# Sequence variants of a minibinder against protein-L-isoaspartate O-methyltransferase

The target is protein-L-isoaspartate O-methyltransferase from Gammaproteobacteria.

Target sequence: MKDPATRLIEQIRLDFEATADTTGLQSLAPEVEAALTRVPRHHFVPARQQSQAWDNTALPIGHQQTISQPFVVALMTQLLNLSPKARVLEVGTGCGYQTAILAELAREVFTIEVIPELAESARERLRTLGYDNVHTRVGDGHAGWPEEAPFDAIIVTAGAPRIPASLEEQLRPNGRMVIPVNSDWQSQDLVVATRNESGELDCQRVLAVRFVPLVGKKS

Starting binder sequence: VRYKVVDLEKKGRFFIDNGPGLFKRAYIETKDGKVTEVSISEANLFPFLKREGAVRVYYEEPDN

Backbone model:
């Protein structure tokens, strides 16, 4: 009997194969698989959800937020096309699971969470697990992190009505952004945006998703 | 009763529910018109949908 983490990775490989014609990604990349193997997903899951920690599903983490489905984490990570030297902005820290996956693959991860309780618990969890290349901030994700810009890659783990102008400005030339953009009633298209040679964003819609909404601070 | 309907026969129309359990239940429809209830997690498993011959997925939206 294979352990739950190994079974999950096998399921993710099959998801990549089944969606290849839609996503353009023929298989789970070896470096993304290695990150999934190293990051202990169950440490990011609340106690009441532990029996499902290694299920290929999103789980509630409180505050109307989720830990993303492992396939979604893997897909969005691979779509970013990270190099080991990359400086990555993540908008929507949540429990820090996606953050840890990015930290295994990038030089530095800058992550923003609007909900202070989630931000603080994720910061402490990531520190305890030894992710010294992660920088956390409580803040409005629409504003990005201009003090540390530009970023080689930007990932947004919440649905937005459009690509925020601040995030576009903070993306390096030839950089890549992965973001769910509102399309239908209460759903989004997952968009890959690449800054082309002229500095404009080329956007490609990948597949339909539903994420929690990207919320800012109330004014 | 409202449903979000995903037509798997249209290119680029796969759907993943990554939200905090908003849908009550899901159903798949096969080419012969048979409709079968599945779990939300099964509806997100694309190898499962292909193996079952699903052509559409229905997600039952919550009341209100």
């Amino acid at each position: 009997m294979k352990d739950p983490a190994t079974r999950l990775i096998e399921q993710i490989r099959l998801d990549f194969e089944a969606t290849a014609d839609t996503t353009g990604l023929q298989s789970l990349a070896p470096e993304v698989e290695a990150a999934l193997t190293r990051v202990p997903r169950h440490h990011f899951v609340p106690a009441r959800q532990q029996s499902q920690a290694w299920d290929n599903t999103a789980l509630p983490i409180g505050h109307q937020q989720t830990i993303s489905q492992p396939f979604v984490v893997a897909l969005m990570t691979q779509l970013l096309n990270l190099s080991p030297k990359a400086r990555v902005l993540e908008v929507g820290t949540g429990c820090g699971y996606q953050t840890a996956i990015l930290a295994e693959l990038a030089r530095e991860v800058f992550t923003i969470e609007v909900i202070p309780e989630l931000a603080e618990s994720a910061r402490e969890r990531l520190r305890t697990l030894g992710y010294d290349n992660v920088h956390t901030r409580v803040g409005d994700g629409h504003a990005g992190w201009p003090e540390e810009a530009p970023f080689d890659a930007i990932i947004v783990t919440a649905g937005a009505p459009r690509i925020p102008a601040s995030l576009e400005e903070q993306l390096r030339p030839n950089g890549r952004m992965v973001i769910p953009v509102n399309s239908d009633w209460q759903s989004q298209d997952l968009v890959v945006a690449t800054r082309n040679e002229s500095g404009e964003l080329d956007c490609q819609r990948v597949l339909a998703v539903r994420f929690v909404p990207l919320v800012g601070k109330k004014s | 009763v409202r449903y979000k309907v995903v037509d798997l026969e249209k290119k680029g129309r796969f759907f993943i529910d990554n939200g905090p359990g908003l849908f009550k239940r899901a159903y798949i429809e096969t080419k012969d018109g048979k409709v079968t209830e599945v779990s939300i997690s099964e509806a997100n498993l694309f190898p499962f949908l292909k193996r079952e011959g699903a052509v559409r997925v229905y997600y039952e939206e919550p009341d209100n």

All structures and binding effects described here are computed predictions, and none has been measured.

1. Should F14T and I16L be adopted, the target is predicted to be held more weakly than by the starting design. Originally, binder F14 rests against target T19, T22 and L207, while I16, in the binder's second strand, meets target F71, V72 and L207 and pairs its backbone with A208 and R210. The variant cannot be placed reliably on the target. Losing the aromatic ring or the strand-favoring branching of isoleucine could be responsible, but the effects are not separated. The start remains the running best.

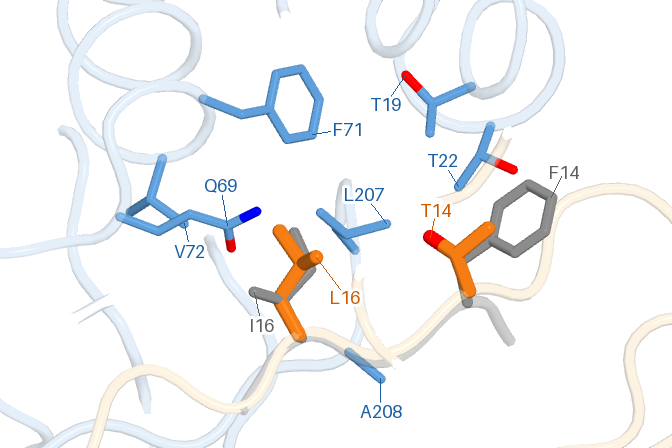
F14T and I16L near target T19, T22, F71, V72 and L207, with old side chains gray, new ones orange and target residues blue. Each close-up shows one of several predicted models, with close polar atoms joined by dashes; the text counts only contacts that most of the models share.

2. In the predictions, the N18S variant looks like a worse binder than the running best. Binder loop residue N18 hydrogen-bonds to target S68 and the backbone of Q69, nestles against V72 and F211, and uses its own backbone to bond with T66 and R210. With serine, no dependable binding arrangement emerges. The shorter side chain probably cannot span the partners that the asparagine amide reaches, and N18 is retained.

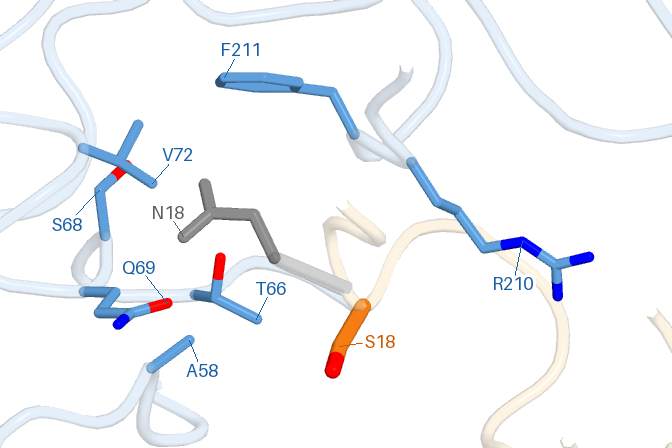
N18S, overlaid on the earlier design's pose, near target T66, S68, Q69, V72 and F211.

3. Here is what R2K with N18S is expected to do to this binder: it lowers affinity. Besides altering N18 again, the pair replaces a loop arginine that lies against target W185. The modelled placement is uncertain, so new contacts cannot be assigned. Since N18S is unfavorable alone, the result says little about R2K. Neither is kept.

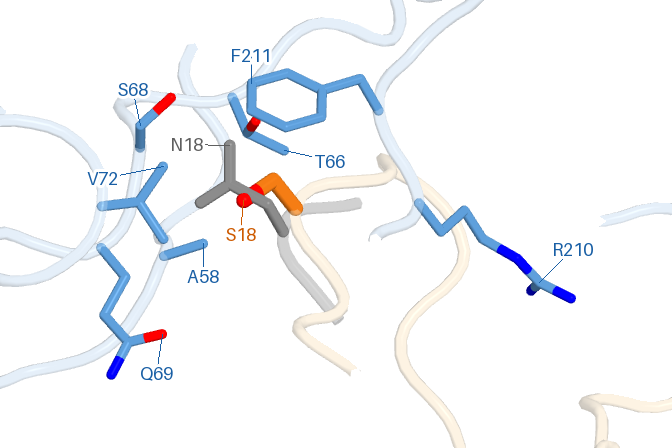
N18S among target S68, Q69, V72, R210 and F211.

4. With G12Q present, the binder's hold on the target is predicted to loosen. Binder G12 sits in a loop and only grazes target T22, and the variant has no trustworthy placement, so contacts do not explain the loss. The loop may need a backbone shape that glycine adopts more easily than glutamine. G12 stays.

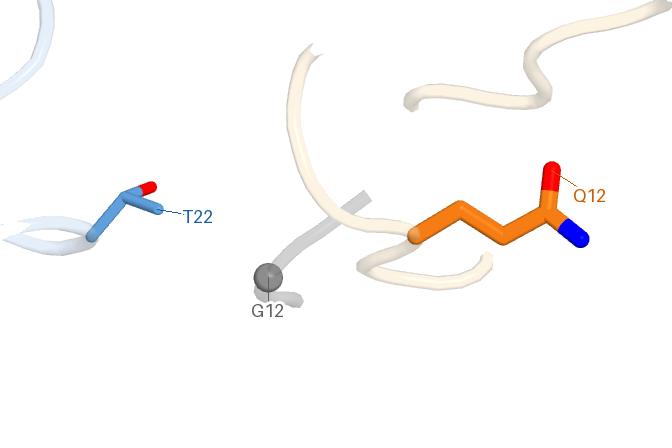
G12Q, overlaid on the earlier design's pose, beside target T22.

5. Should F23Q and S41Y be adopted, the target is expected to be held about equally tightly. Binder loop residue F23 leans on target R210, whereas glutamine finds no lasting partner. In the binder's first helix, tyrosine turns the marginal contact of S41 with target T57 into real packing, and elsewhere binder K4 gains a salt bridge to target D184. Gains and losses may cancel, or each may matter little. The running best is unchanged.

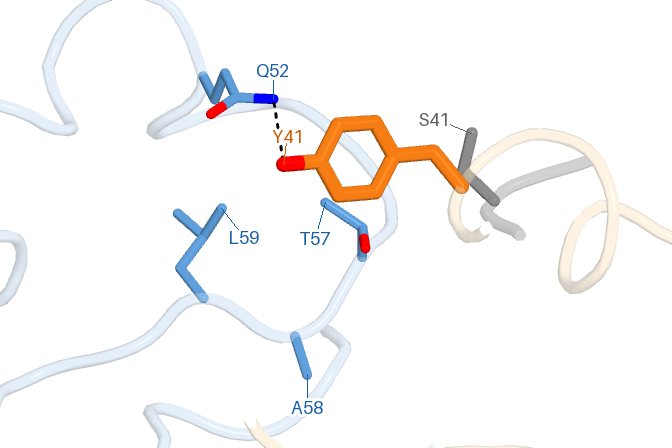
S41Y beside target Q52, T57, A58 and L59.

6. The variant with L45N and P47A looks, as modelled, like a better binder than the running best. Binder L45, just before the second helix, lies against target N56, while asparagine there only brushes target Q11 and D15. Within that helix, P47 contacts target L14, D15 and A18. Alanine keeps the L14 contact and adds a backbone hydrogen bond to D15, and the backbones of binder F46 and N44 gain bonds to target D15 and Q69, respectively. Unlike proline, alanine has a backbone NH, which plausibly lets the helix's first turn engage the acidic side chain, although neither replacement is tested alone. Both are carried forward.

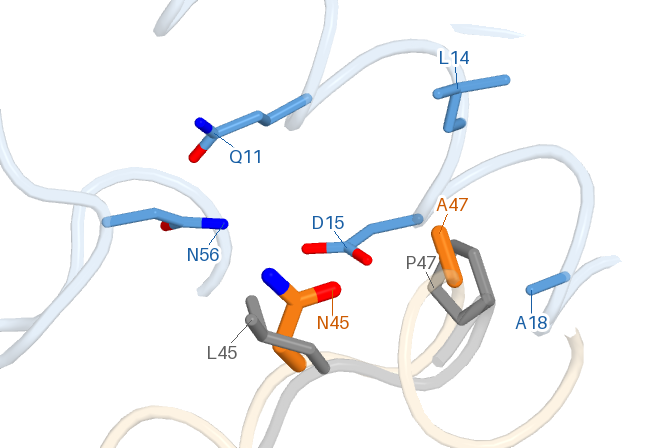
L45N and P47A facing target Q11, L14, D15, A18 and N56.

7. Here is what N44S with N45H does in the calculation: it leaves affinity about unchanged. Binder position 44 bonds to target Q69 through its backbone, which serine can do as well as asparagine. Histidine at 45 remains at the fringe of target Q11 and D15 and comes lightly against N56. Neither side chain appears to add much, and the pair is not adopted.

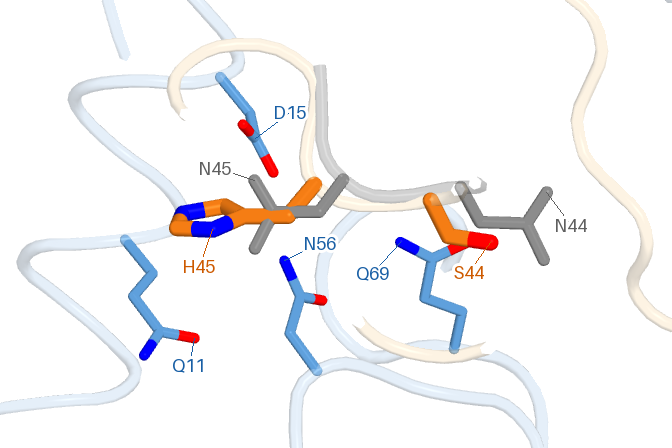
N44S and N45H near target Q11, D15, N56 and Q69.

8. Provided K4L is present, the binder's hold is expected to loosen. K4, in the binder's first strand, has only glancing contact with target D184 and S187, and leucine has similarly little with Q186. Such faint contacts do not settle the cause. Lysine may offer a useful attraction to the acidic D184, or simply suit these polar surroundings better than a hydrophobic residue does. K4 is retained.

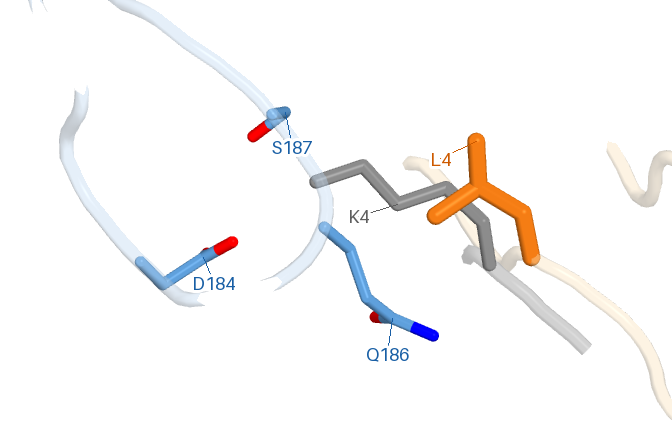
K4L near target D184, Q186 and S187.

9. Should R13Y and F23I be adopted, the predicted grip on the target stays about the same. Binder loop residue R13 skims target D21 and T22, whereas tyrosine settles against T19. Isoleucine at 23 keeps only a trace of the contact with target R210. The binder also shifts, so that its F14 leaves target T19 and T22 for A208 and V209 and loses its backbone bond to A208. The interface seems rearranged without net benefit, and neither replacement is kept.

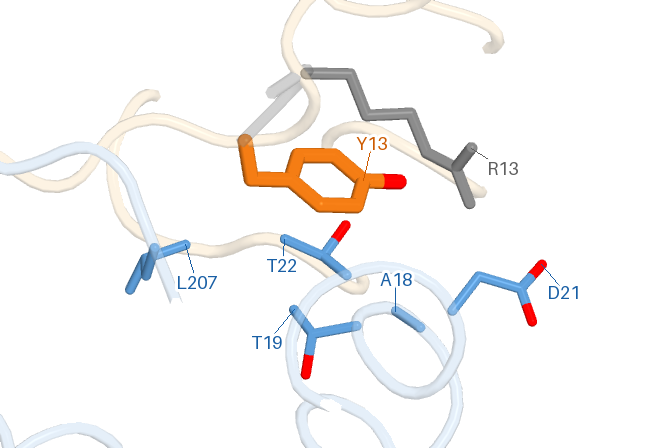
R13Y near target A18, T19, D21, T22 and L207.

10. The variant with G21P and N45Q is predicted to be a better binder than the running best. Binder G21 has no persistent partner, but proline at this loop position makes a backbone hydrogen bond to target R210. Nearby, binder D17 gains a salt bridge to R210 as binder E61 loses one, and binder G19 gains a backbone bond to target V212. Glutamine at 45, like asparagine, hardly reaches target Q11 and D15. Proline may steady the loop in a shape suited to R210, though its contribution is not isolated. Both replacements join the running best.

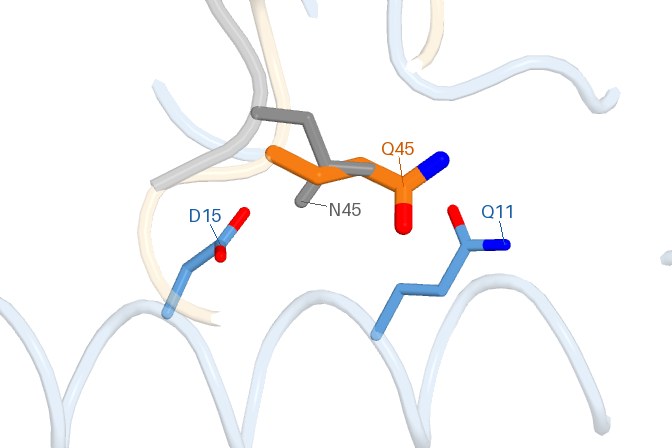
N45Q beside target Q11 and D15.

11. Here is what F46P is predicted to do to this binder: it raises affinity greatly. At the start of the binder's second helix, proline touches the same target residues as phenylalanine, D15, T19 and F71, although it gives up the backbone hydrogen bond to D15. Elsewhere, the backbones of binder G12 and P20 gain bonds to target R205 and R210, and binder N18 regains a contact with V72. Binder I16 loses target L207 and V209, and G19 loses its bond to V212. Proline is well suited to the first position of a helix, and its compact, rigid ring may let the rest of the interface seat better. This variant becomes the running best.

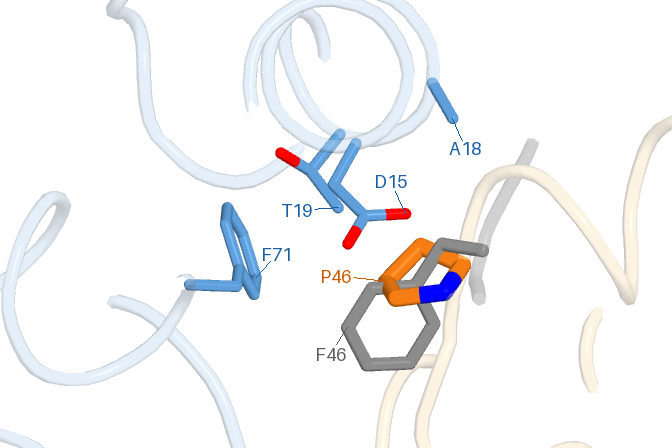
F46P against target D15, A18, T19 and F71.

12. With N18R and F23L present, the binder's modelled hold loosens greatly. Arginine at 18 keeps the hydrogen bonds to target T66, S68 and R210 but loses the bond to the Q69 backbone and the contact with V72. Neighboring binder residues G19 and P20 lose their backbone bonds to R210. Binder position 23 touches the target only lightly with either side chain. A long, charged residue crowding the asparagine site is the likelier cause, but F23L cannot be excluded. Neither is adopted.

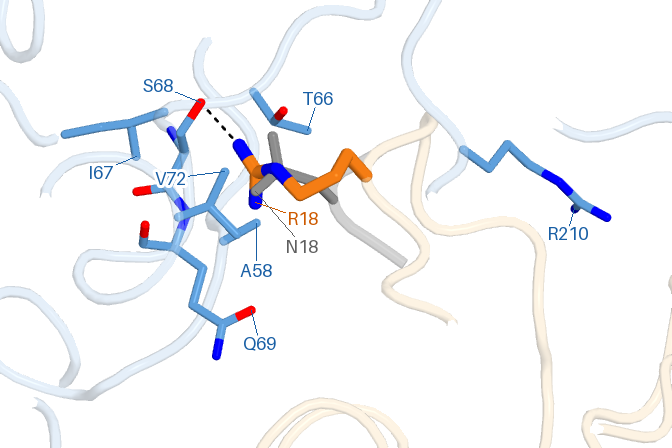
N18R among target T66, S68, Q69, V72 and R210.

13. Should P46W be adopted, the target is expected to be held far more weakly. Tryptophan still contacts target D15, T19 and F71, and it restores the backbone bond to D15. However, binder G12 and P20 lose their bonds to target R205 and R210, and binder N18 parts from V72, largely reversing the changes of variant 11. Both aromatic residues fare much worse than proline here, suggesting that compactness and backbone shape matter more than bulk or the local hydrogen bond. P46 stays.

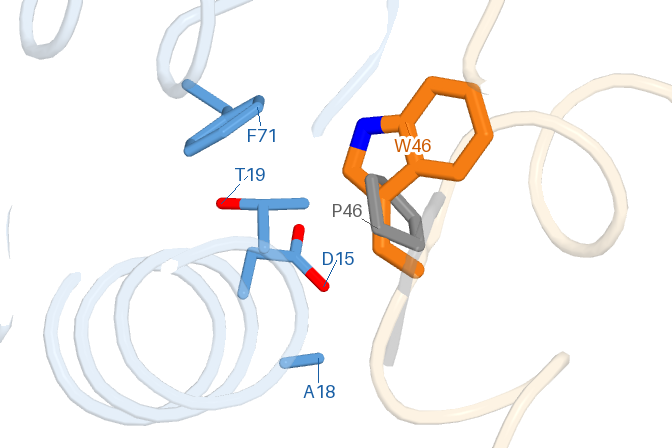
P46W against target D15, A18, T19 and F71.

14. By prediction, the P20Y variant looks like a worse binder than the running best. Binder P20 fits against target T66 and V212 and makes a backbone hydrogen bond to R210. Tyrosine lies against target Q64 and T66, giving up both V212 and that bond. Binder P21 picks up a bond to R210, but binder G12, F14 and I16 lose contacts with target R205, T22 and F71, respectively. Proline probably sets a loop shape on which the preceding segment depends, and it is retained.

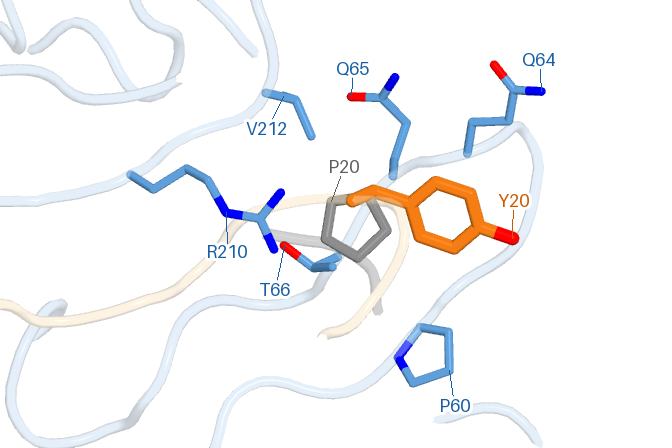
P20Y near target Q64, T66, R210 and V212.

15. Here is the computed effect of S41Q: it keeps affinity about unchanged. Serine in the binder's first helix sits at the edge of target N56 and T57, and the longer glutamine makes fuller contact with T57. As with tyrosine in variant 5, reaching this residue brings no evident gain, which suggests a peripheral site. S41 stays.

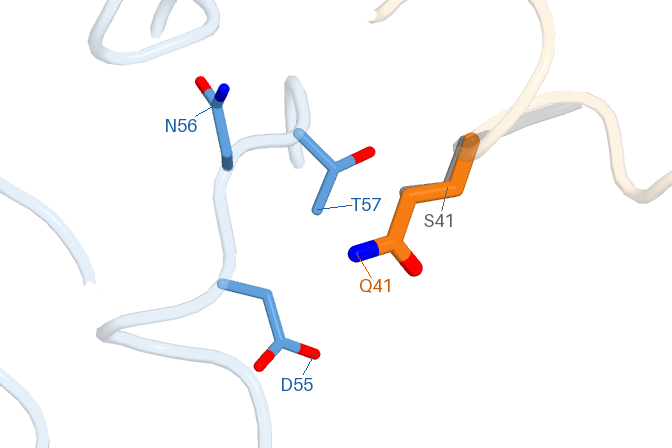
S41Q beside target D55, N56 and T57.

16. Provided N18V and L22P are present, the binder's hold is predicted to loosen. Valine at 18 contacts target A58, V72 and F211 and keeps the backbone bonds to T66 and R210, but its nonpolar side chain cannot hydrogen-bond to S68 or Q69. In the same binder loop, proline at 22 keeps leucine's contact with target R210 but not with Q186. The missing polar bonds are a plausible cause, although the added proline may also strain the loop. The pair is not kept.

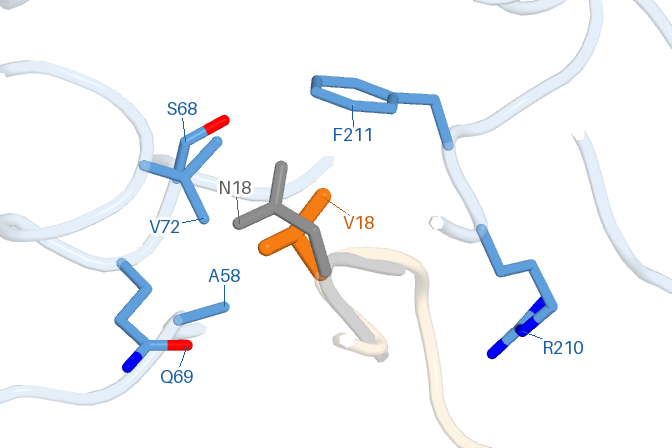
N18V among target A58, S68, Q69, V72 and F211.

The overall best design is variant 11, which differs from the start by G21P, L45Q, F46P and P47A. It is predicted to bind far better than the start, and its interface is modelled with confidence.

Final binder sequence: VRYKVVDLEKKGRFFIDNGPPLFKRAYIETKDGKVTEVSISEANQPAFLKREGAVRVYYEEPDN

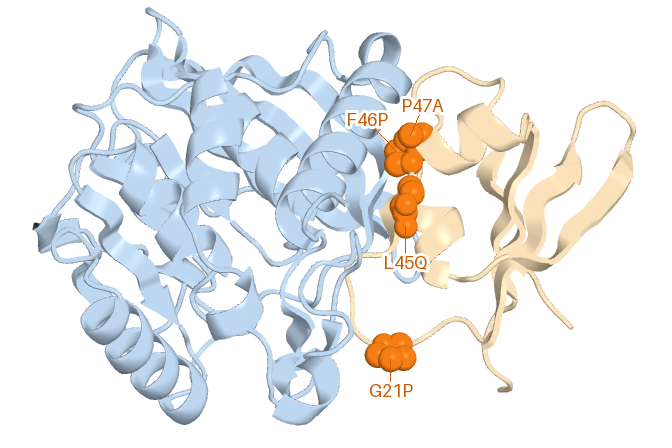
The whole final complex, with the target pale blue, the binder pale orange and the side chains that differ from the start as orange spheres.

Against this target, the predictions favor a binder whose residues 14 to 20 run along target A208 to V212, held by backbone hydrogen bonds. Hydrophobic side chains accompany this pairing: binder F14 on target A18, T19 and T22, F15 on A208 to R210, and I16 on F71 and V72. Acidic binder D17 complements target R210. Binder position 18 is best served by asparagine, which reaches both target S68 and the Q69 backbone, and the favored loop continues with glycine at 19 and prolines at 20 and 21.

At the start of the binder's second helix, the predictions favor compact residues: proline at 46 against target D15, T19 and F71, followed by alanine, whose backbone can bond to D15. Binder positions 13, 23, 41, 44 and 45 appear more tolerant, though mostly on the evidence of paired replacements. The predictions argue against aromatic residues at binder positions 20 and 46, glutamine in place of G12, leucine in place of K4, and F14T combined with I16L. They also disfavor every variant that replaces N18, whether with a shorter, longer or nonpolar side chain.